# Tuning a minibinder against a CYTH domain-containing protein

The target was a CYTH domain-containing protein from Bilateria, whose sequence here may represent a single domain. The surface covered by the binder consisted of several strands, the side of a neighboring helix and nearby loops, with a mix of hydrophobic and charged side chains.

Target sequence: MLRNVEIKAKVRNLDDIVSRAKKLSKSEGTWIKQDDVFFRVPQGRLKLRTFEDRTAELIFYDRPEGDGPKLSEYEKYTFPDGSKITSILTHALGVKGYVKKDRQLFMVGQTRVHIDHVEDLGNFMELEVST

Starting 94-residue minibinder: GDDDDEDGPNAPERRKIKKKMKKVLKELEKLYDEGEQAFEDMEDIVDGIRNKQEAKLLLTVLKMFMLLEKPDDPDIKRKLKKLKKLIEELIAVM

In silico complex, binder last:
């Protein structure tokens, strides 16, 4: 069975890595904004991921501590505009935290090269190859 | 009995190479953990490699990392090169 293989690392020299990624991919890369809001919930994890075009994904998942995932699985609902649902959930539940990133995606052969600027946390590189 | 290894050909050699790879990965994690993010889940990936194609994917990812990161630390450079060689040896016996 073939799987995705990935390496994640904090980036020390962003300009150098971006320059090398542009050269290797022969492209300027594709920018993807991902704004994640995590809400306070009594069980599992609930986040709303908002993209630059204002679409949003509400994602819930639960990792039971016991045997198996009997309580809930991944559930996702897509909104054409996430602003209203964000406001409702913020007021109802409160915000646990935010993860805001600007991702620059390069394709180099079979490898997806992600260079992420994560607000307040720094810069990260994620390399992914799949079959 | 006549129980050959169920993991296929050259299983003792493959296990030995994987053990060496994990040792190098632990050394790399320590070097990066001194204020920098380490390779995540790579030990589990090594344990889960079942065939030549999966090992080649790992080699491809590692080569890309080395081309993009180009670390300055001579110890890190040496350990990445050793890891690359070990993956190549694993491929050769699968």
């Amino acid at each position: 069975m073939l799987r995705n293989v990935e390496i994640k690392a904090k980036v020390r020299n962003l300009d150098d890595i971006v320059s090398r990624a542009k050269k290797l991919s022969k492209s300027e890369g594709t920018w993807i904004k991902q704004d994640d809001v995590f809400f306070r919930v009594p069980q599992g994890r609930l986040k709303l991921r908002t993209f630059e075009d204002r679409t949003a994904e509400l994602i819930f998942y639960d990792r039971p501590e016991g045997d198996g995932p009997k309580l809930s699985e991944y559930e996702k609902y897509t909104f054409p505009d996430g602003s209203k649902i964000t406001s409702i959930l913020t007021h109802a539940l409160g915000v646990k935290g935010y993860v805001k990133k600007d991702r620059q995606l390069f394709m180099v052969g079979q490898t997806r090269v992600h260079i992420d600027h994560v607000e307040d946390l720094g810069n990260f590189m994620e390399l992914e190859v799949s079959t | 009995g006549d129980d050959d290894d169920e993991d296929g050909p050259n299983a003792p050699e493959r296990r030995k190479i994987k053990k060496k790879m994990k040792k190098v990965l632990k050394e790399l994690e320590k070097l990066y953990d001194e204020g920098e993010q380490a390779f995540e889940d790579m030990e589990d990936i090594v344990d889960g490699i079942r065939n030549k194609q999966e090992a080649k994917l790992l080699l491809t990812v590692l080569k890309m990392f080395m081309l993009l990161e180009k670390p300055d630390d001579p110890d890190i450079k040496r350990k990445l090169k050793k890891l690359k060689k070990l993956i190549e040896e694993l491929i050769a016996v699968m």

The binder met this surface mainly through its second and third helices. At each step, a script mutated the running best, and the variant was compared with it. All structures and binding changes were computed, and none was confirmed by measurement.

## Step 1: Arg50Ala

Arg50Ala was predicted to leave binding essentially unchanged. This binder loop residue had placed its positive charge near the target's Arg3, whereas alanine made no lasting contact. Removing a possible repulsion brought no clear benefit, perhaps because water already screened the charges. The starting design remained the running best.

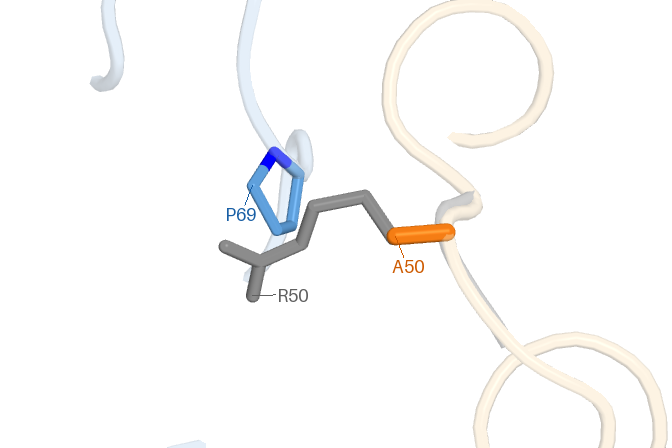
Arg50Ala near target Pro69, with the old binder overlaid on the new pose, the old side chain in gray, the new one in orange and the target in blue. Each close-up shows one of several predicted models, with close polar atoms joined by dashes; the description keeps to bonds found in a majority of the models.

## Step 2: Asp7Gly and Leu57Lys

Together, Asp7Gly and Leu57Lys were predicted to strengthen binding greatly. Binder position 7, in a loop, engaged the target in neither form. On the third helix, Leu57 had rested against target Val5, Val129 and Thr131. Lysine kept both valine contacts and added a hydrogen bond to the backbone of target Arg3.

Lysine plausibly suited this spot because its hydrocarbon stem can cover valines while its amino group reaches a backbone oxygen. Elsewhere, binder Glu40 gained a backbone hydrogen bond with target Lys8, and some hydrophobic contacts were lost. Neither mutation was tested alone, and both were carried forward.

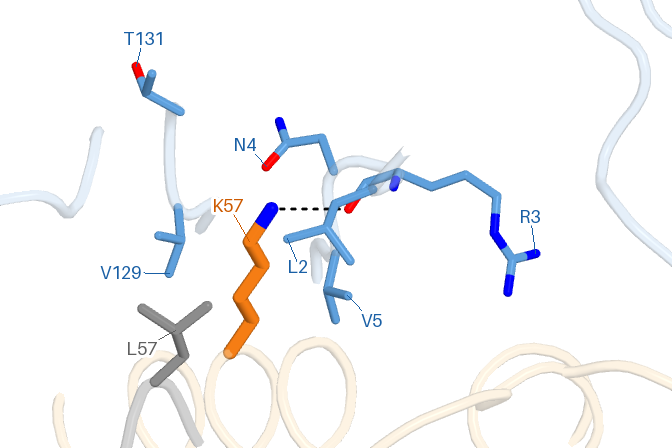
Leu57Lys among target Arg3, Val5, Val129 and Thr131.

## Step 3: Asp2Leu

Asp2Leu made no appreciable difference to predicted binding. Neither side chain on the binder's N-terminal loop held on to the target, so the added hydrophobic surface apparently had no partner. Binder Gln53 lost contact with target Leu2 at no evident cost. The mutation was not kept.

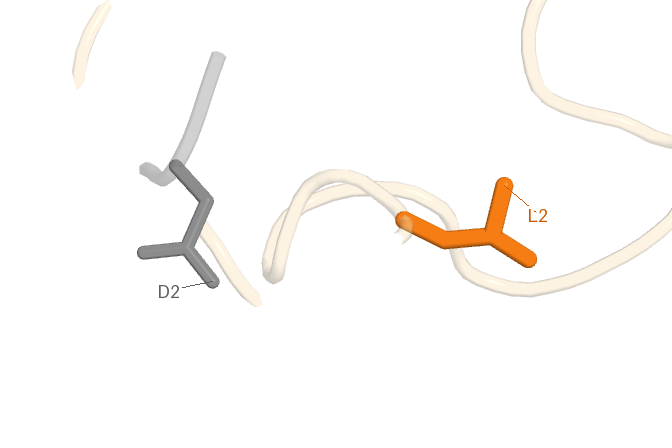
Asp2Leu, with the old binder overlaid on the new pose and no target residue near enough to draw.

## Step 4: Asp41His

Asp41His was predicted to destabilize the complex. Neither residue at this second-helix position made a persistent target contact, so direct interactions did not explain the result. The effect may have been indirect: the hydrogen bonds from binder Glu40 to target Lys8 and from binder Lys57 to target Arg3 disappeared, although some hydrophobic contacts formed. Asp41 stayed.

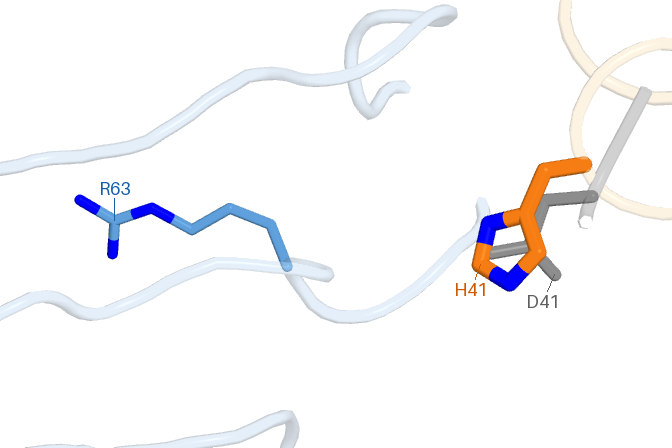
Asp41His near target Arg63.

## Step 5: Glu40Val and Phe65Val

Combining Glu40Val with Phe65Val was predicted to weaken binding sharply. On the second helix, Glu40 had formed a salt bridge and a backbone hydrogen bond with target Lys8, and valine kept neither. On the third, Phe65 had covered target Ile7, Ala9 and Met125, while its smaller replacement only grazed Leu127. Losing either the charge pair or the ring's broad coverage of the strands could have been responsible. Both mutations were dropped.

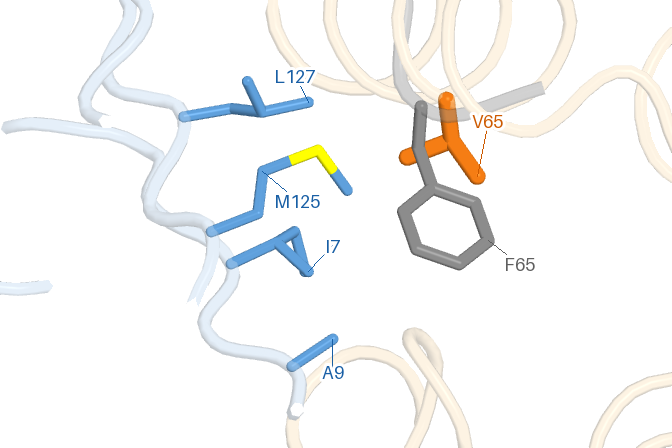
Phe65Val with target Ile7, Ala9, Met125 and Leu127.

## Step 6: Met64Asp

Met64Asp was predicted to destabilize the complex severely. From the third helix, methionine had stretched across target Val108, Thr111, Val113 and Leu127. Aspartate reached only Thr111, to which it hydrogen-bonded. That bond probably could not repay the lost packing and the cost of stripping water from a charge in a largely nonpolar patch. Met64 was retained.

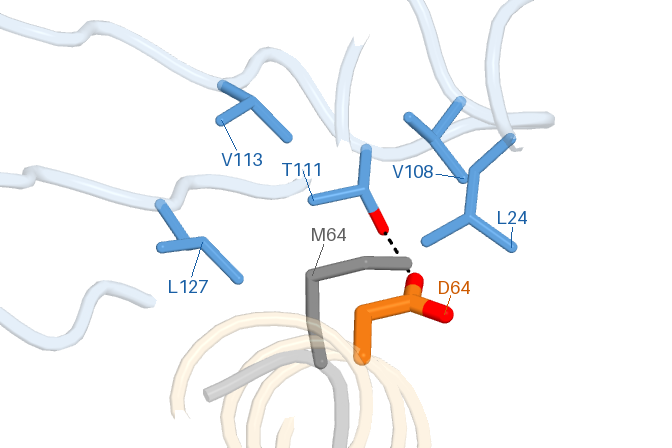
Met64Asp facing target Val108, Thr111, Val113 and Leu127.

## Step 7: Glu54Met and Met64Leu

Glu54Met and Met64Leu, both on the third helix, were predicted to weaken binding greatly, though the variant could not be placed reliably on the target. Its new contacts were therefore unknown. Methionine could not reproduce Glu54's salt bridge to target Arg3, and branched leucine might have fitted Met64's patch poorly, but these explanations were tentative. Neither mutation was kept.

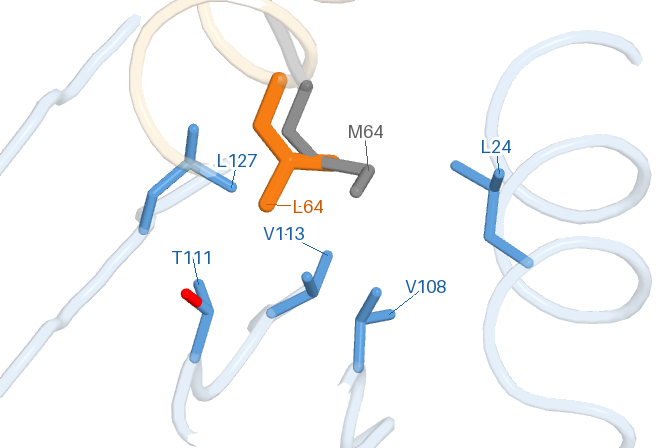
Met64Leu with target Val108, Thr111, Val113 and Leu127.

## Step 8: Gly1Gln and Leu68Tyr

The pairing of Gly1Gln and Leu68Tyr was predicted to destabilize the complex substantially. The binder's first residue stayed unengaged. Near the end of the third helix, tyrosine preserved leucine's contacts with target Arg20, Ala21, Leu24, Val113 and Met125, while the second helix rearranged its contacts. This offered no clear explanation, although tyrosine's hydroxyl may have been awkward to accommodate in a mostly hydrophobic pocket. The running best stood.

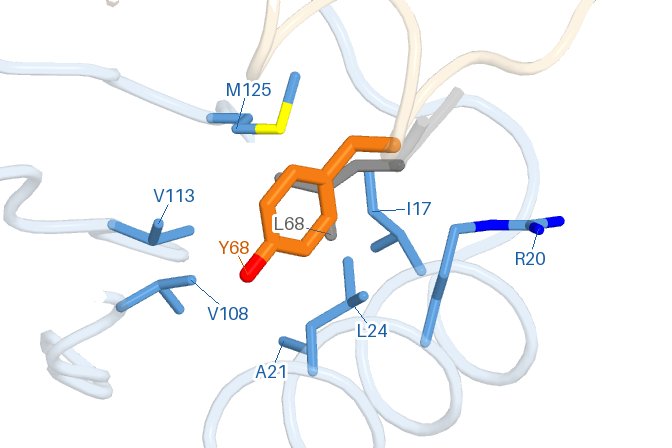
Leu68Tyr among target Arg20, Ala21, Leu24, Val113 and Met125.

## Step 9: Leu68Phe

With Leu68Phe, predicted binding stayed about the same. Phenylalanine retained leucine's partners and also reached target Ile17, suggesting that the pocket could accept a nonpolar ring without rewarding it. The backbone hydrogen bond between binder Glu40 and target Lys8 vanished as other contacts formed, so that bond did not appear indispensable. Leu68 remained in the running best.

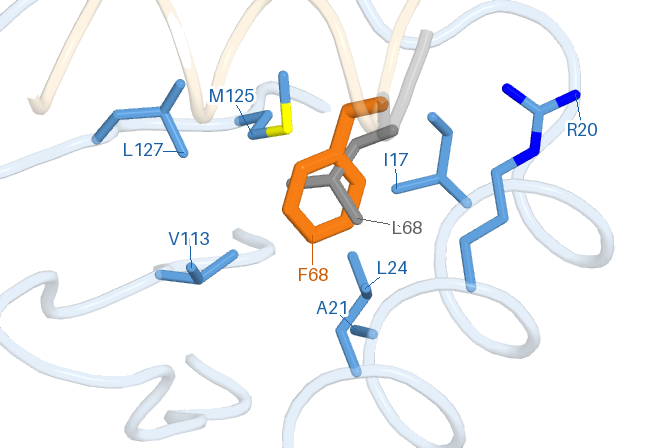
Leu68Phe among target Ile17, Arg20, Ala21, Leu24, Val113 and Met125.

## Step 10: Arg50His and Val61Lys

Arg50His plus Val61Lys was predicted to weaken binding by a wide margin. Histidine gave up the binder loop's contact with target Arg3. On the third helix, Val61 had sat against target Ile7, Leu127 and Glu128. Lysine spread further and hydrogen-bonded to the backbone of target Val5, but brought a charge among hydrophobic strand residues. Since position 50 had tolerated alanine earlier, burying this charge was the likelier, though unproven, cause. Both mutations were discarded.

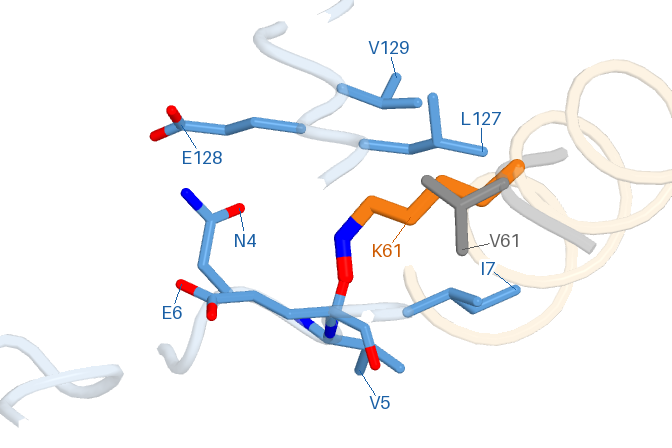
Val61Lys beside target Val5, Ile7, Leu127, Glu128 and Val129.

## Step 11: Asp2Gln and Asp3Glu

Asp2Gln and Asp3Glu were predicted to leave the stability of the complex much as it was. Neither original aspartate had engaged the target. Afterward, binder Gln2 merely brushed target Arg3 and Glu3 remained free, consistent with an N-terminal loop that contributed little. The pair was not carried forward.

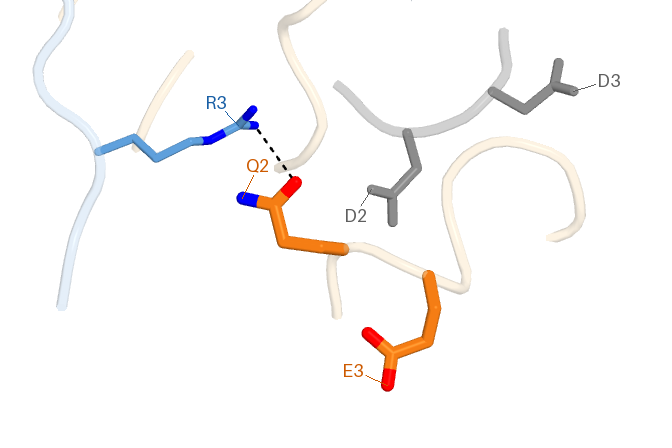
Asp2Gln and Asp3Glu with target Arg3, the old binder overlaid on the new pose.

## Step 12: Gln53Ile and Leu58Gln

Introducing Gln53Ile and Leu58Gln into the third helix was predicted to destabilize the complex strongly. Isoleucine lost Gln53's contact with target Leu2. Gln58 still touched target Val5, but set a polar amide where leucine had offered a hydrophobic match. The hydrogen bonds of binder Glu40 and Lys57 to the target backbone also disappeared. The Leu2 contact had been expendable in step 3, which pointed toward position 58 without isolating it. Neither change was adopted.

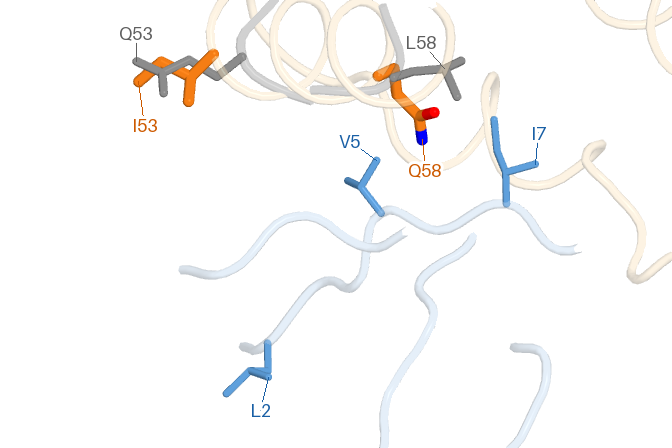
Gln53Ile and Leu58Gln with target Leu2, Val5 and Ile7.

## Step 13: Asp2Tyr and Leu58Asp

Asp2Tyr with Leu58Asp was predicted to weaken binding drastically. Binder position 2 again found no partner. Asp58 stayed against target Val5 and gained a salt bridge to Arg3, while binder Gly48 lost its backbone hydrogen bond to that arginine. Taken with step 12, this suggested that nonpolar cover for Val5 was worth more than a new charge pair. The running best kept Asp2 and Leu58.

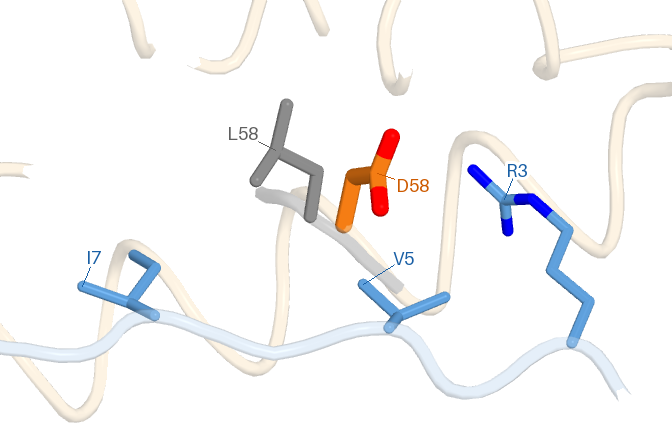
Leu58Asp beside target Arg3, Val5 and Ile7.

## Step 14: Lys57Met and Leu67Asn

Lys57Met and Leu67Asn were predicted to weaken binding. Methionine lay along target Val5, Val129, Ser130 and Thr131, but could not donate lysine's hydrogen bond to the Arg3 backbone. Further along the third helix, Leu67 had lightly touched target Arg20 and Leu24, and asparagine only skimmed Arg20. The result fitted a role for lysine's polar tip, although Leu67Asn may have contributed. Both were set aside.

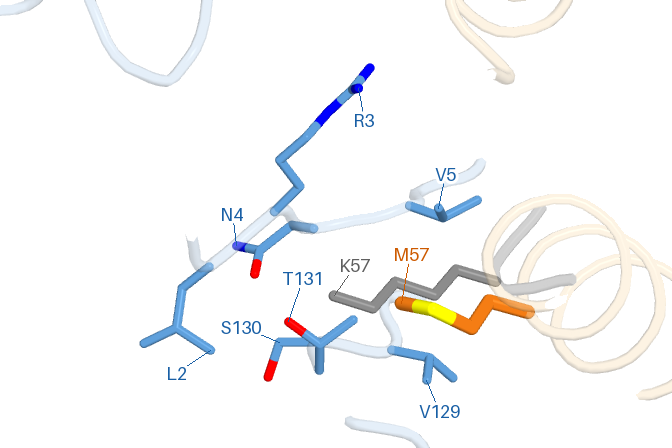
Lys57Met among target Arg3, Val5, Val129, Ser130 and Thr131.

## Step 15: Glu69Phe

Glu69Phe was predicted to stabilize the complex. At the end of the third helix, glutamate had offered only a backbone hydrogen bond to target Arg20. Phenylalanine kept it and settled against target Ala9, Ile17 and Met125, probably burying hydrophobic surface that a carboxylate suited poorly. The second helix also adjusted: binder Asp33 and Glu34 engaged target Arg12 in place of Tyr32, and Glu40 lost its backbone bond to target Lys8. This variant became the running best.

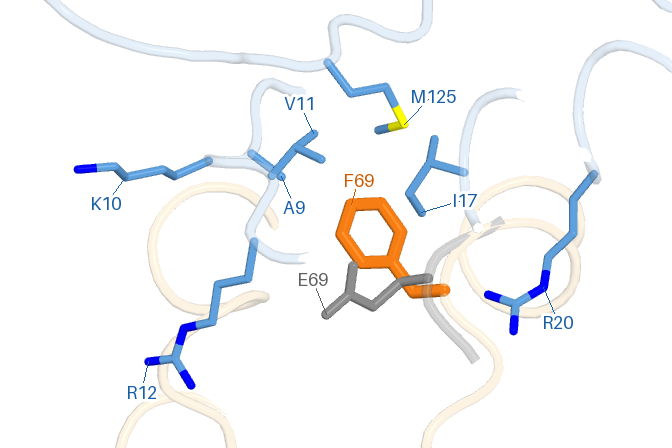
Glu69Phe with target Ala9, Arg12, Ile17, Arg20 and Met125.

## Step 16: Asp41Gln and Leu68Trp

Asp41Gln and Leu68Trp together were predicted to destabilize the complex greatly. In the new running best, binder Asp41 formed a salt bridge with target Lys70. Glutamine lost it, along with a possible repulsion from target Asp67, but kept the hydrogen bond to the Lys8 backbone. Tryptophan reached beyond leucine to target Ile17, Ile115 and Met125. Crowding by its large ring, the missing salt bridge, or both could have explained the result. Neither mutation was retained.

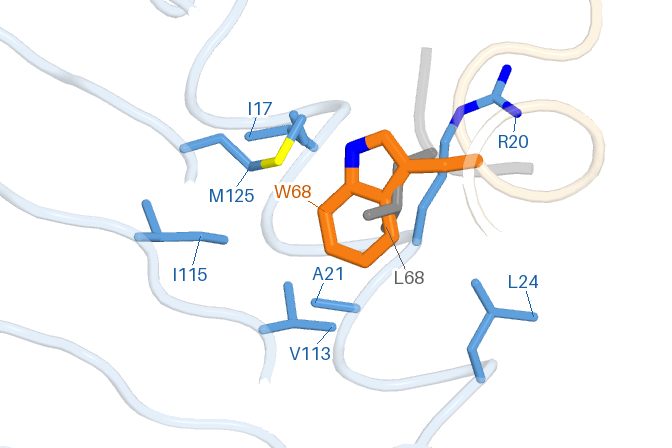
Leu68Trp among target Ile17, Ala21, Leu24, Val113, Ile115 and Met125.

## Step 17: Leu68Tyr and Phe69Val

Leu68Tyr combined with Phe69Val was predicted to weaken binding severely. Tyrosine added contacts with target Ile17 and Met125 but lost the backbone hydrogen bond to Arg20. Valine kept none of Phe69's interactions, probably being too short to reach its patch. Either mutation could have done harm, and both were rejected.

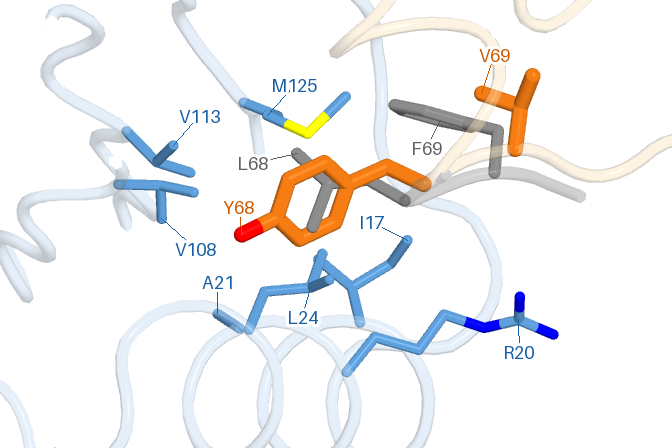
Leu68Tyr and Phe69Val with target Ile17, Arg20, Leu24, Val113 and Met125.

## The resulting design

The best design overall came from step 15 and carried Asp7Gly, Leu57Lys and Glu69Phe. It was predicted to bind far more strongly than the start, with a confidently modelled interface.

Final sequence: GDDDDEGGPNAPERRKIKKKMKKVLKELEKLYDEGEQAFEDMEDIVDGIRNKQEAKKLLTVLKMFMLLFKPDDPDIKRKLKKLKKLIEELIAVM

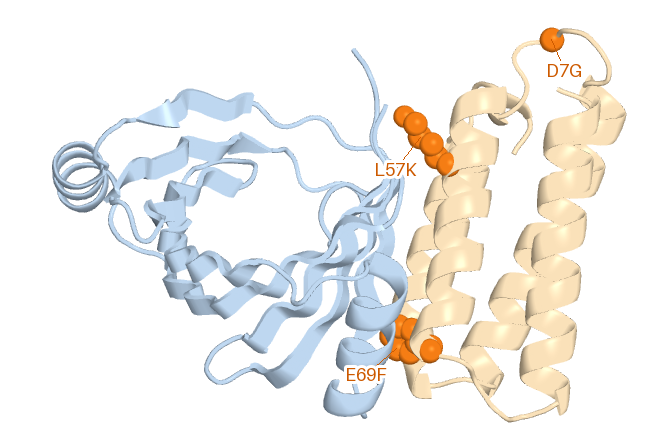
The whole final complex, with the target in pale blue, the binder in pale orange and side chains that differ from the start as orange spheres.

## What this target wants from a binder

The predictions favored a hydrophobic face on the binder's third helix. Leu58, Val61 and Phe65 suited the target strands around Val5 and Ile7, while flexible Met64 spanned target Val108, Thr111, Val113 and Leu127. Binder position 68 accepted leucine or phenylalanine against the target helix. Phenylalanine at 69, reaching target Ala9, Ile17 and Met125, gave the only predicted gain traceable to a single mutation.

Around that face, the favored design used polar partners. Binder Lys57 combined packing with a hydrogen bond to the target's Arg3 backbone, and Glu54 paired with that arginine's charge. On the second helix, Asp33 met target Arg12, while Asp41 and Asp44 met target Lys70. Changes confined to the N-terminal loop made little difference.

The predictions argued against aspartate at binder position 64. Less directly, since these mutations came in pairs, they also disfavored polar or charged residues at 58 and 61, valine at 65 or 69, and tyrosine or tryptophan at 68. An extra hydrogen bond or salt bridge did not appear to compensate for placing a charge on the hydrophobic face.